Client: The target is small nuclear ribonucleoprotein F: MSFVPVNPKPFLQGLIGKPVLVRLKWGQEYKGTLQSVDSYMNLQLLNAEELVDGVKTGDLGEILIRCNNVLWVGESTV

The starting minibinder is: GYLLFPIPLPDEDEPRYIYLLIDEDDIEPGKDQTFTIPPFRDKNGRWYRATLTIDKDGTDIKTDAERLPPQ

The predicted pose of the binder on its target:
């Protein structure tokens, strides 16, 4: 059975309103509520906090993450 | 364009995934490719590593995710 990749934009749009964890290619992670996904798949997070190596390094509030910086995304549920 | 590849995490309590975002231009036909995800920590302090391998035809995808010992 072959795995099929998922179309990114509809998947990310389905996460709007949910807590997410976004890992950048450069090592930072951002945890926040996904507020919007634009036509270029840039991600707007609310109440975002930055983590490096799993350790919180700051509260950033509202941020925009450019898609080309993203390594992976996960829904951060609790 | 981009594609998302679900990678399941080894989790005894509930299924969890990370979704690796790959630019289609970075997928080279004609050889097997492995994308390595650097170690990362979940909300519970557990560390993981993961890889995703795409075969030379671009159709067979293998994932491997492993919980790491405490760092």
């Amino acid at each position: 059975m072959s795995f099929v990749p998922v179309n990114p934009k509809p998947f990310l749009q389905g996460l709007i309103g949910k807590p997410v964890l976004v890992r950048l290619k450069w090592g930072q992670e951002y945890k926040g509520t996904l507020q919007s996904v634009d036509s270029y798949m840039n991600l707007q997070l609310l109440n975002a906090e930055e983590l490096v190596d799993g350790v919180k390094t700051g509260d950033l509030g509202e941020i925009l993450i450019r898609c080309n910086n993203v390594l992976w995304v996960g829904e951060s549920t609790v | 364009g981009y594609l998302l590849f679900p990678i399941p995490l080894p989790d005894e309590d509930e299924p969890r995934y990370i979704y690796l975002l790959i630019d289609e231009d970075d997928i080279e036909p004609g050889k097997d490719q492995t994308f390595t995800i650097p170690p990362f920590r979940d909300k519970n302090g557990r560390w993981y590593r993961a890889t995703l391998t795409i075969d030379k035809d671009g159709t067979d995808i293998k994932t491997d995710a492993e919980r790491l010992p405490p760092q």

Consultant: All structures and binding effects here are computed predictions, with none measured in a laboratory.

Client: Is the F5A candidate a stronger or weaker binder than the starting design?

Consultant: Much weaker, by prediction. Binder F5, in the first strand, rests against target P5, and with alanine no reliable bound arrangement emerges. Aromatic rings stack well on proline, and a methyl group is probably too small to stand in.

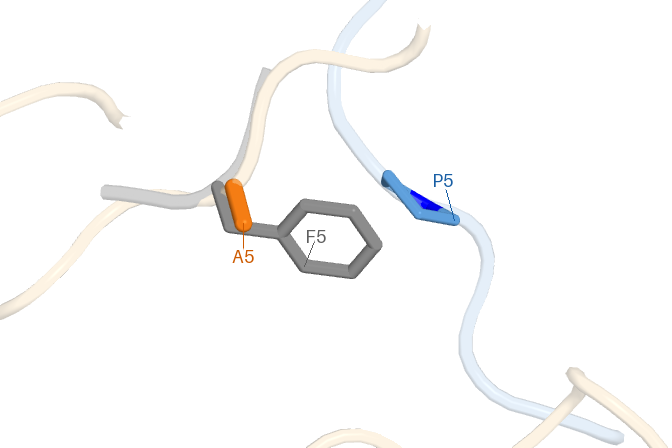
F5A beside target P5, with the old side chain gray, the new one orange and the target blue. Only one of the repeated predictions is pictured each time, with dashes for its possible hydrogen bonds; only those that persist from model to model count as bonds in the text.

Client: What happens to binding with I37T?

Consultant: Predicted binding drops sharply. Binder I37, in the third strand, only grazes target W72, yet the threonine version has no convincing docked position. So slight a contact hardly explains that; a polar group may disturb the binder's own packing.

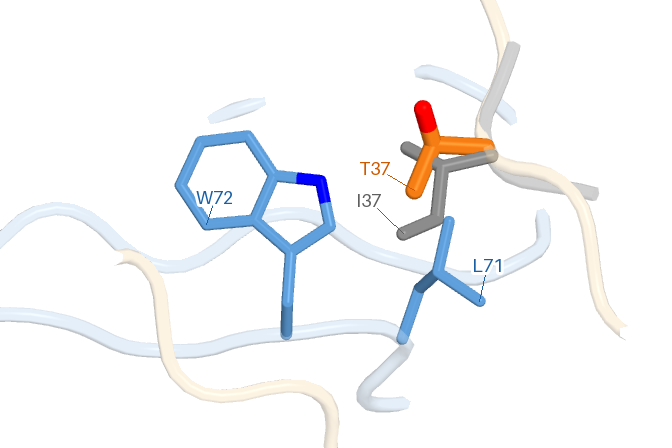
I37T near target L71 and W72.

Client: Should I prioritize L21Y/F40L?

Consultant: No, expected binding falls steeply. Binder L21, in the second strand, nestles against target P8, M41 and V70 and forms a backbone hydrogen bond with target L71. Binder F40, in the fourth strand, leans on target W72. With both replaced, the complex becomes uncertain. Tyrosine may crowd its site and leucine may cover the tryptophan poorly, but this pair cannot separate the effects.

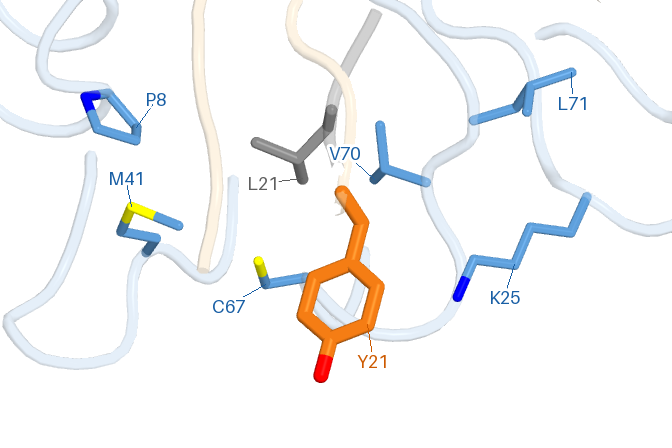
L21Y laid onto the parent's pose, near target P8, M41, V70 and L71.

Client: What is your verdict on I22V: a help, a hindrance or neither?

Consultant: A predicted help, so it becomes the parent on which further candidates build. Neither side chain at this second-strand position keeps a steady hold on the target. Elsewhere, binder T63 gains packing against target F3, while binder K43 loses its packing against target V78. Any benefit from removing a methyl group looks indirect.

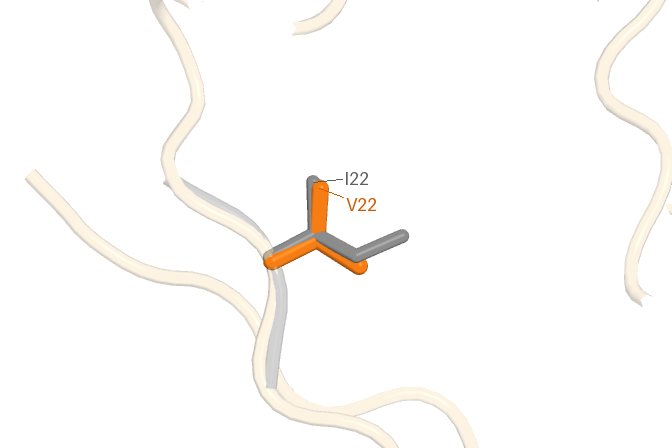
I22V, with no target residue close enough to draw.

Client: Is I18L/I61V predicted to improve on the parent?

Consultant: No, it is a large step backward. In the binder's second strand, L18 meets target W72 as isoleucine does. In the sixth strand, binder I61 lies against target F3, whereas the shorter valine only brushes target M1 and F3. That looser fit may matter, though the altered branching at 18 could too.

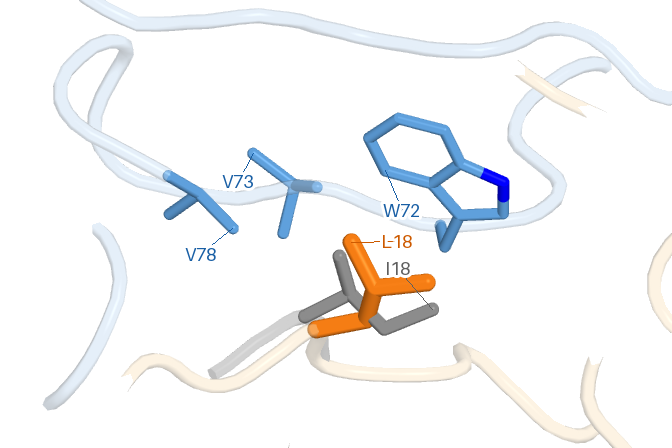
I18L near target W72, V73 and V78.

Client: Does Y2V/L3I bind more strongly or more weakly than the parent?

Consultant: Far more weakly, as modelled. In the first strand, binder Y2 covers target M41 and C67, and binder L3 touches target P5. The candidate cannot be placed with confidence. Valine plausibly lacks the ring's reach toward those sulfur-containing side chains, but neither substitution is tested alone.

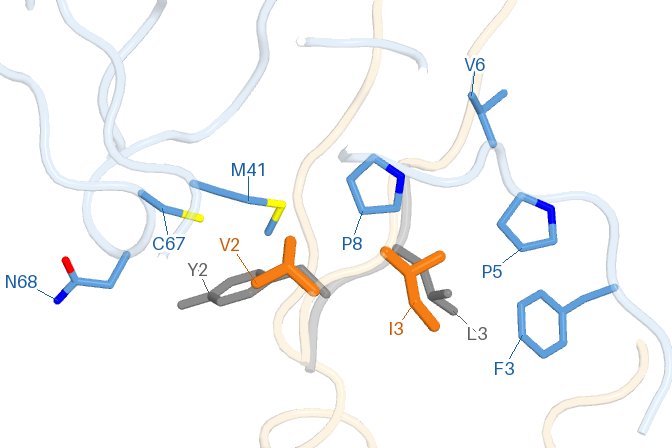
Y2V/L3I near target P5, M41 and C67.

Client: What happens if we go with Y19G/L21F?

Consultant: Computed binding gets much weaker. Binder Y19 packs against target F11, binder L21 against target P8, M41 and V70, and their backbones hydrogen-bond to target V73 and L71 respectively. No dependable complex remains afterward. Glycine removes a ring and may loosen the second strand, while phenylalanine may be too bulky at 21.

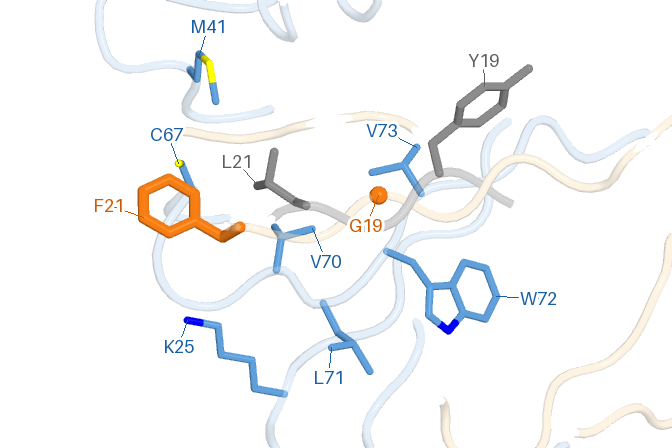
Y19G/L21F laid onto the parent's pose, near target M41, V70, L71 and V73.

Client: Does L4E/P39A deserve priority?

Consultant: No, predicted binding falls a long way. Binder L4, in the first strand, pairs its backbone with target V6 and sits against target V6, P8 and F11. The backbone of binder P39, in a loop, hydrogen-bonds to target R23. The candidate finds no trustworthy docking. Burying a charge in that nonpolar patch is probably costly, and losing proline may also slacken the loop.

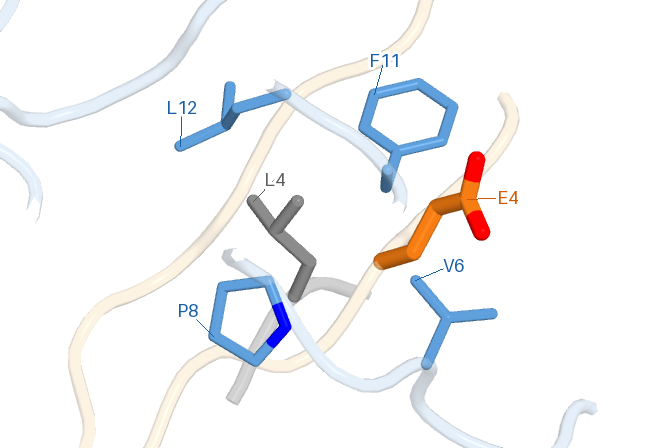
L4E laid onto the parent's pose, near target V6, P8, F11 and L12.

Client: Is L3I/L4M a help, a hindrance or neither?

Consultant: A help in the predictions, and both substitutions join I22V in the parent. Binder M4 keeps leucine's backbone bond and packing partners and also reaches target L12 and V73. Binder position 3 trades packing against target P5 for light touches on target V6 and P8. Binder P6 and I18 gain contact with target V6 and V78 respectively. Long, flexible methionine may fill the hydrophobic patch better, but the credit belongs to the pair.

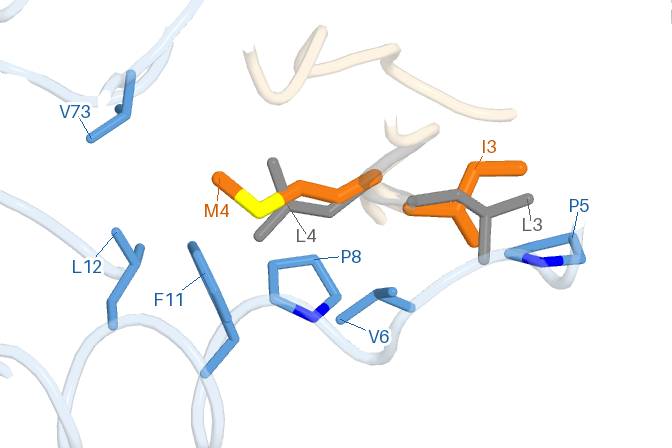
L3I/L4M near target P5, V6, P8, F11, L12 and V73.

Client: Is R46K an improvement on the parent?

Consultant: No, the two are predicted to be roughly equal, so the parent stays. Neither arginine nor lysine at this fifth-strand position steadily contacts the target, although binder I3 picks up target P5. Keeping a positive charge outside the interface plausibly changes little.

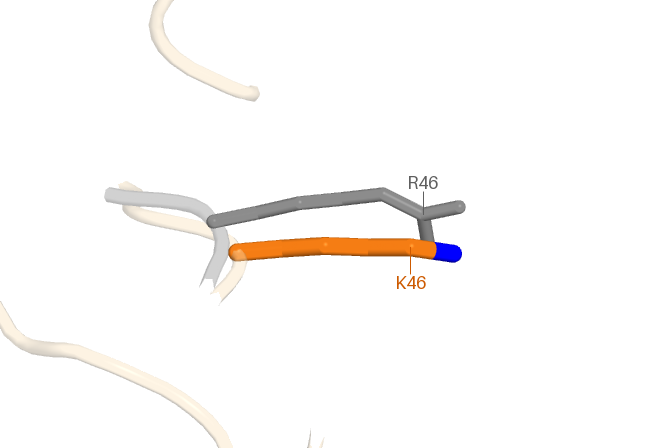
R46K, with no target residue near enough to show.

Client: Is Y17F/I18H stronger or weaker than the parent?

Consultant: Much weaker, as computed. In the second strand, binder Y17 skims target G74 and V78, whereas F17 settles against target F3. Binder H18 retains target W72 but loses isoleucine's contact with target V78. Binder I3 and Y19 gain target P5 and V6 respectively, without rescuing the result. Histidine may be too polar here, or the tyrosine hydroxyl may matter.

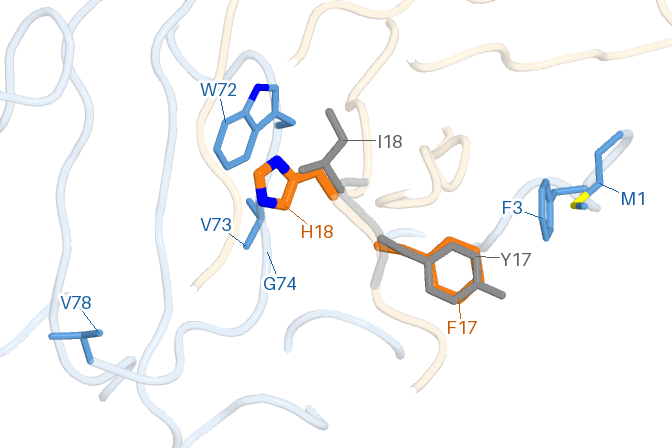
Y17F/I18H near target F3, W72, G74 and V78.

Client: What does Y19F/W47E do to binding?

Consultant: It weakens predicted binding. Binder F19 preserves tyrosine's packing with target F11 and backbone bond to target V73. Binder W47, in the fifth strand, lies on target D53 and G54, while glutamate holds neither. Binder P6 and I18 also lose target V6 and V78, and binder R41 loses its hydrogen bond to the target G54 backbone. Repulsion between glutamate and target D53 is one possible cause.

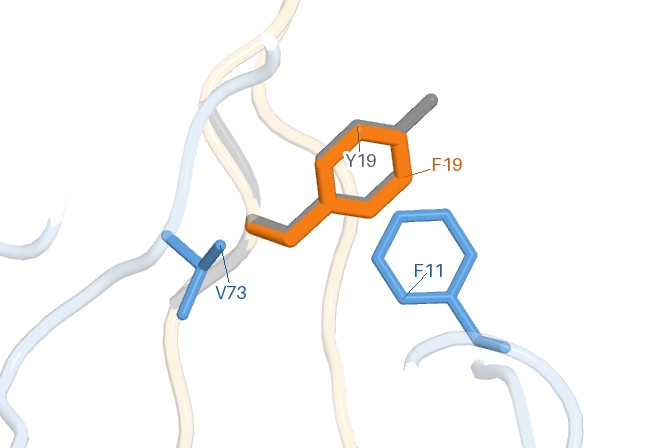
Y19F beside target F11 and V73.

Client: Should I put P6S/Y19F high on my list to make?

Consultant: No, expected binding is far lower. Binder P6, in the first strand, contacts target V6, and binder Y19 engages target F11 and V73, but the candidate's placement is unresolved. Since F19 keeps its contacts in the previous candidate, suspicion leans toward swapping rigid proline for polar serine, though Y19F is not cleared.

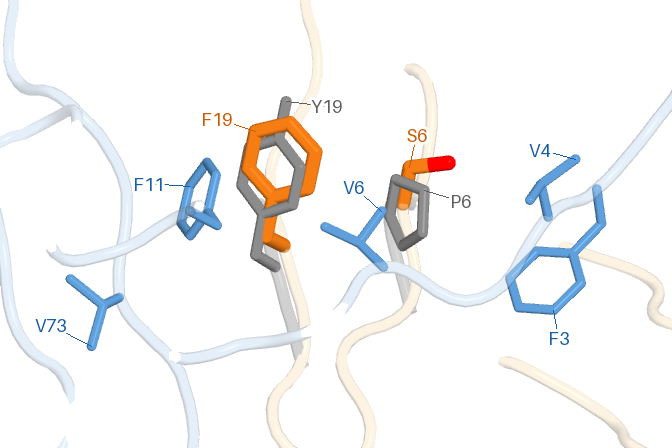
P6S/Y19F near target V6, F11 and V73.

Client: What is the verdict on Y17W?

Consultant: A major hindrance, by prediction. Binder Y17 has only glancing contact with target G74 and V78, yet tryptophan leaves no credible bound structure. The contacts don't explain this; the larger ring may simply not fit.

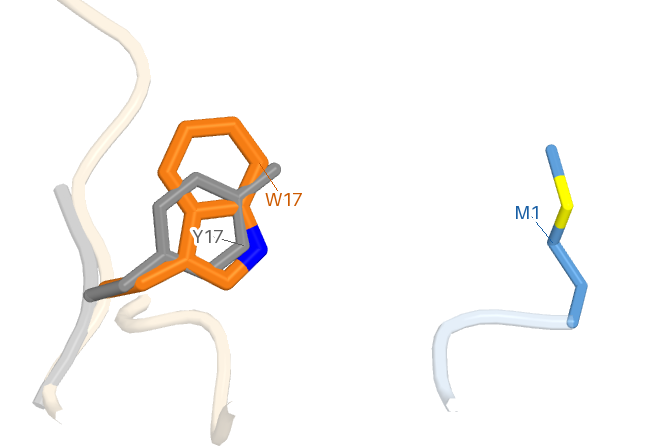
Y17W near target M1.

Client: Would I18Y improve on the parent?

Consultant: No, it is a big predicted setback. Binder I18 touches both target W72 and V78, while tyrosine keeps only W72. Binder R41 loses its bond to target G54, though binder I3 gains target P5. Candidates with leucine or histidine here also fare badly, albeit with second substitutions, suggesting that isoleucine's compact, strand-favoring shape matters.

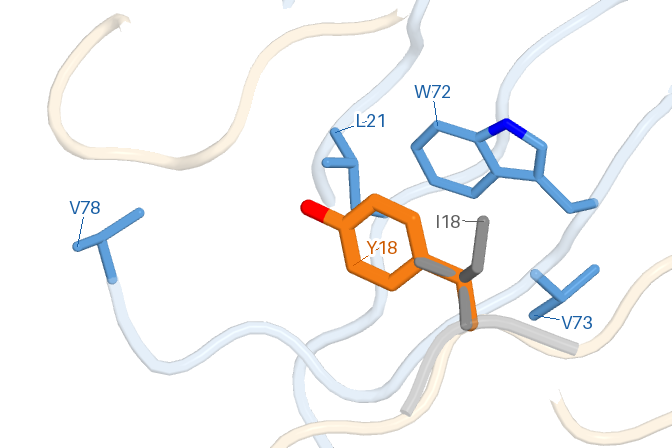
I18Y near target L21, W72, V73 and V78.

Client: Is F40L alone stronger or weaker than the parent?

Consultant: Far weaker in the predictions. Binder F40 packs against target W72, and leucine leaves the binding arrangement in doubt. Being hydrophobic is apparently insufficient, and the flat aromatic face probably counts. F40L could therefore account for the L21Y/F40L result by itself.

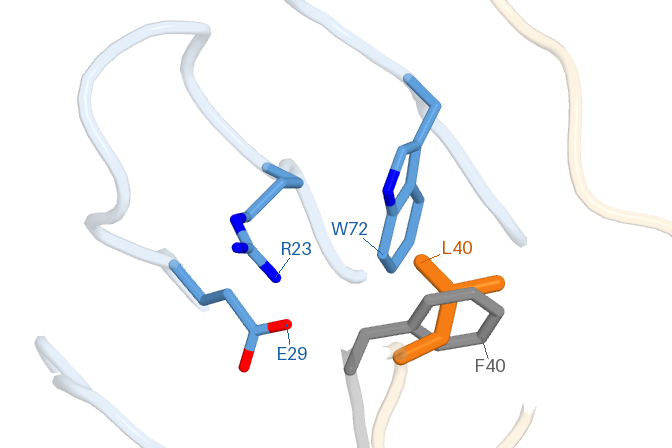
F40L near target R23, E29 and W72.

Client: What happens to binding with D42H?

Consultant: Modelled binding gets much weaker. Binder D42, in the fourth strand, just reaches target V78, while histidine makes no lasting contact. Binder I18 also loses target V78, and binder R41 its bond to target G54. Aspartate may help shape the adjoining binder loop, since its own contact seems too small to explain the loss.

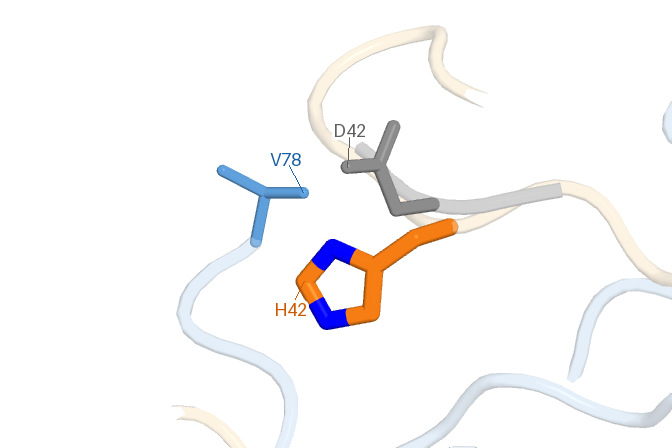
D42H beside target V78.

Client: Should I prioritize W47R/T63S?

Consultant: Yes, predicted binding rises, and both substitutions are kept. Binder R47 gives up tryptophan's packing with target D53 and G54 and finds no steady partner. Binder S63, in the sixth strand, meets target F3 as threonine does. Binder I3 gains target P5, and binder R41 shifts its hydrogen bond from the backbone of target G54 to that of D53. A positive charge may suit the region around that aspartate better than glutamate does, but no salt bridge appears, and neither substitution is isolated.

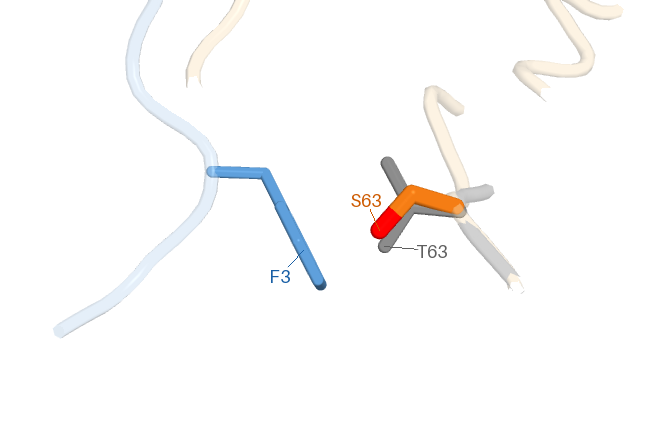
T63S beside target F3.

Client: Which design comes out best overall?

Consultant: The one carrying L3I/L4M/I22V/W47R/T63S, which has a confidently modelled interface and is predicted to bind far better than the start: GYIMFPIPLPDEDEPRYIYLLVDEDDIEPGKDQTFTIPPFRDKNGRRYRATLTIDKDGTDIKSDAERLPPQ

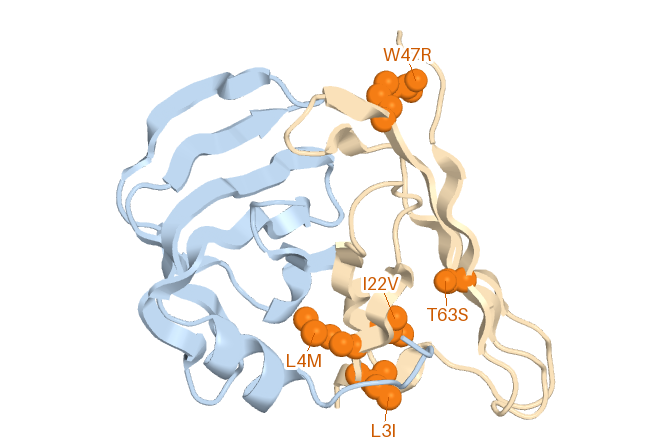
The whole final complex, with the target pale blue, the binder pale orange and side chains that differ from the start as orange spheres.

Client: What does this target want from a binder?

Consultant: The predictions favor backbone pairing surrounded by closely fitted nonpolar side chains. Binder positions 4, 19 and 21 hydrogen-bond to target V6, V73 and L71. Around those bonds, they favor a flexible hydrophobic residue at binder 4, best seen as methionine alongside I3, with tyrosine at 19 against target F11 and leucine at 21 against target P8, M41 and V70. The clearest single-substitution evidence supports binder F5 on target P5, and binder I18 and F40 on target W72. Binder Y2 is worth retaining too, on less direct evidence.

They disfavor shrinking the rings at binder 5 and 40 or enlarging 17 and 18 and, judging from paired substitutions, glutamate at 4 or 47, glycine at 19 and aromatics at 21. Light contact does not make a position free to change: binder I37 and D42 are best retained, while V22 and the R47/S63 pair improve predicted binding with little direct contact of their own.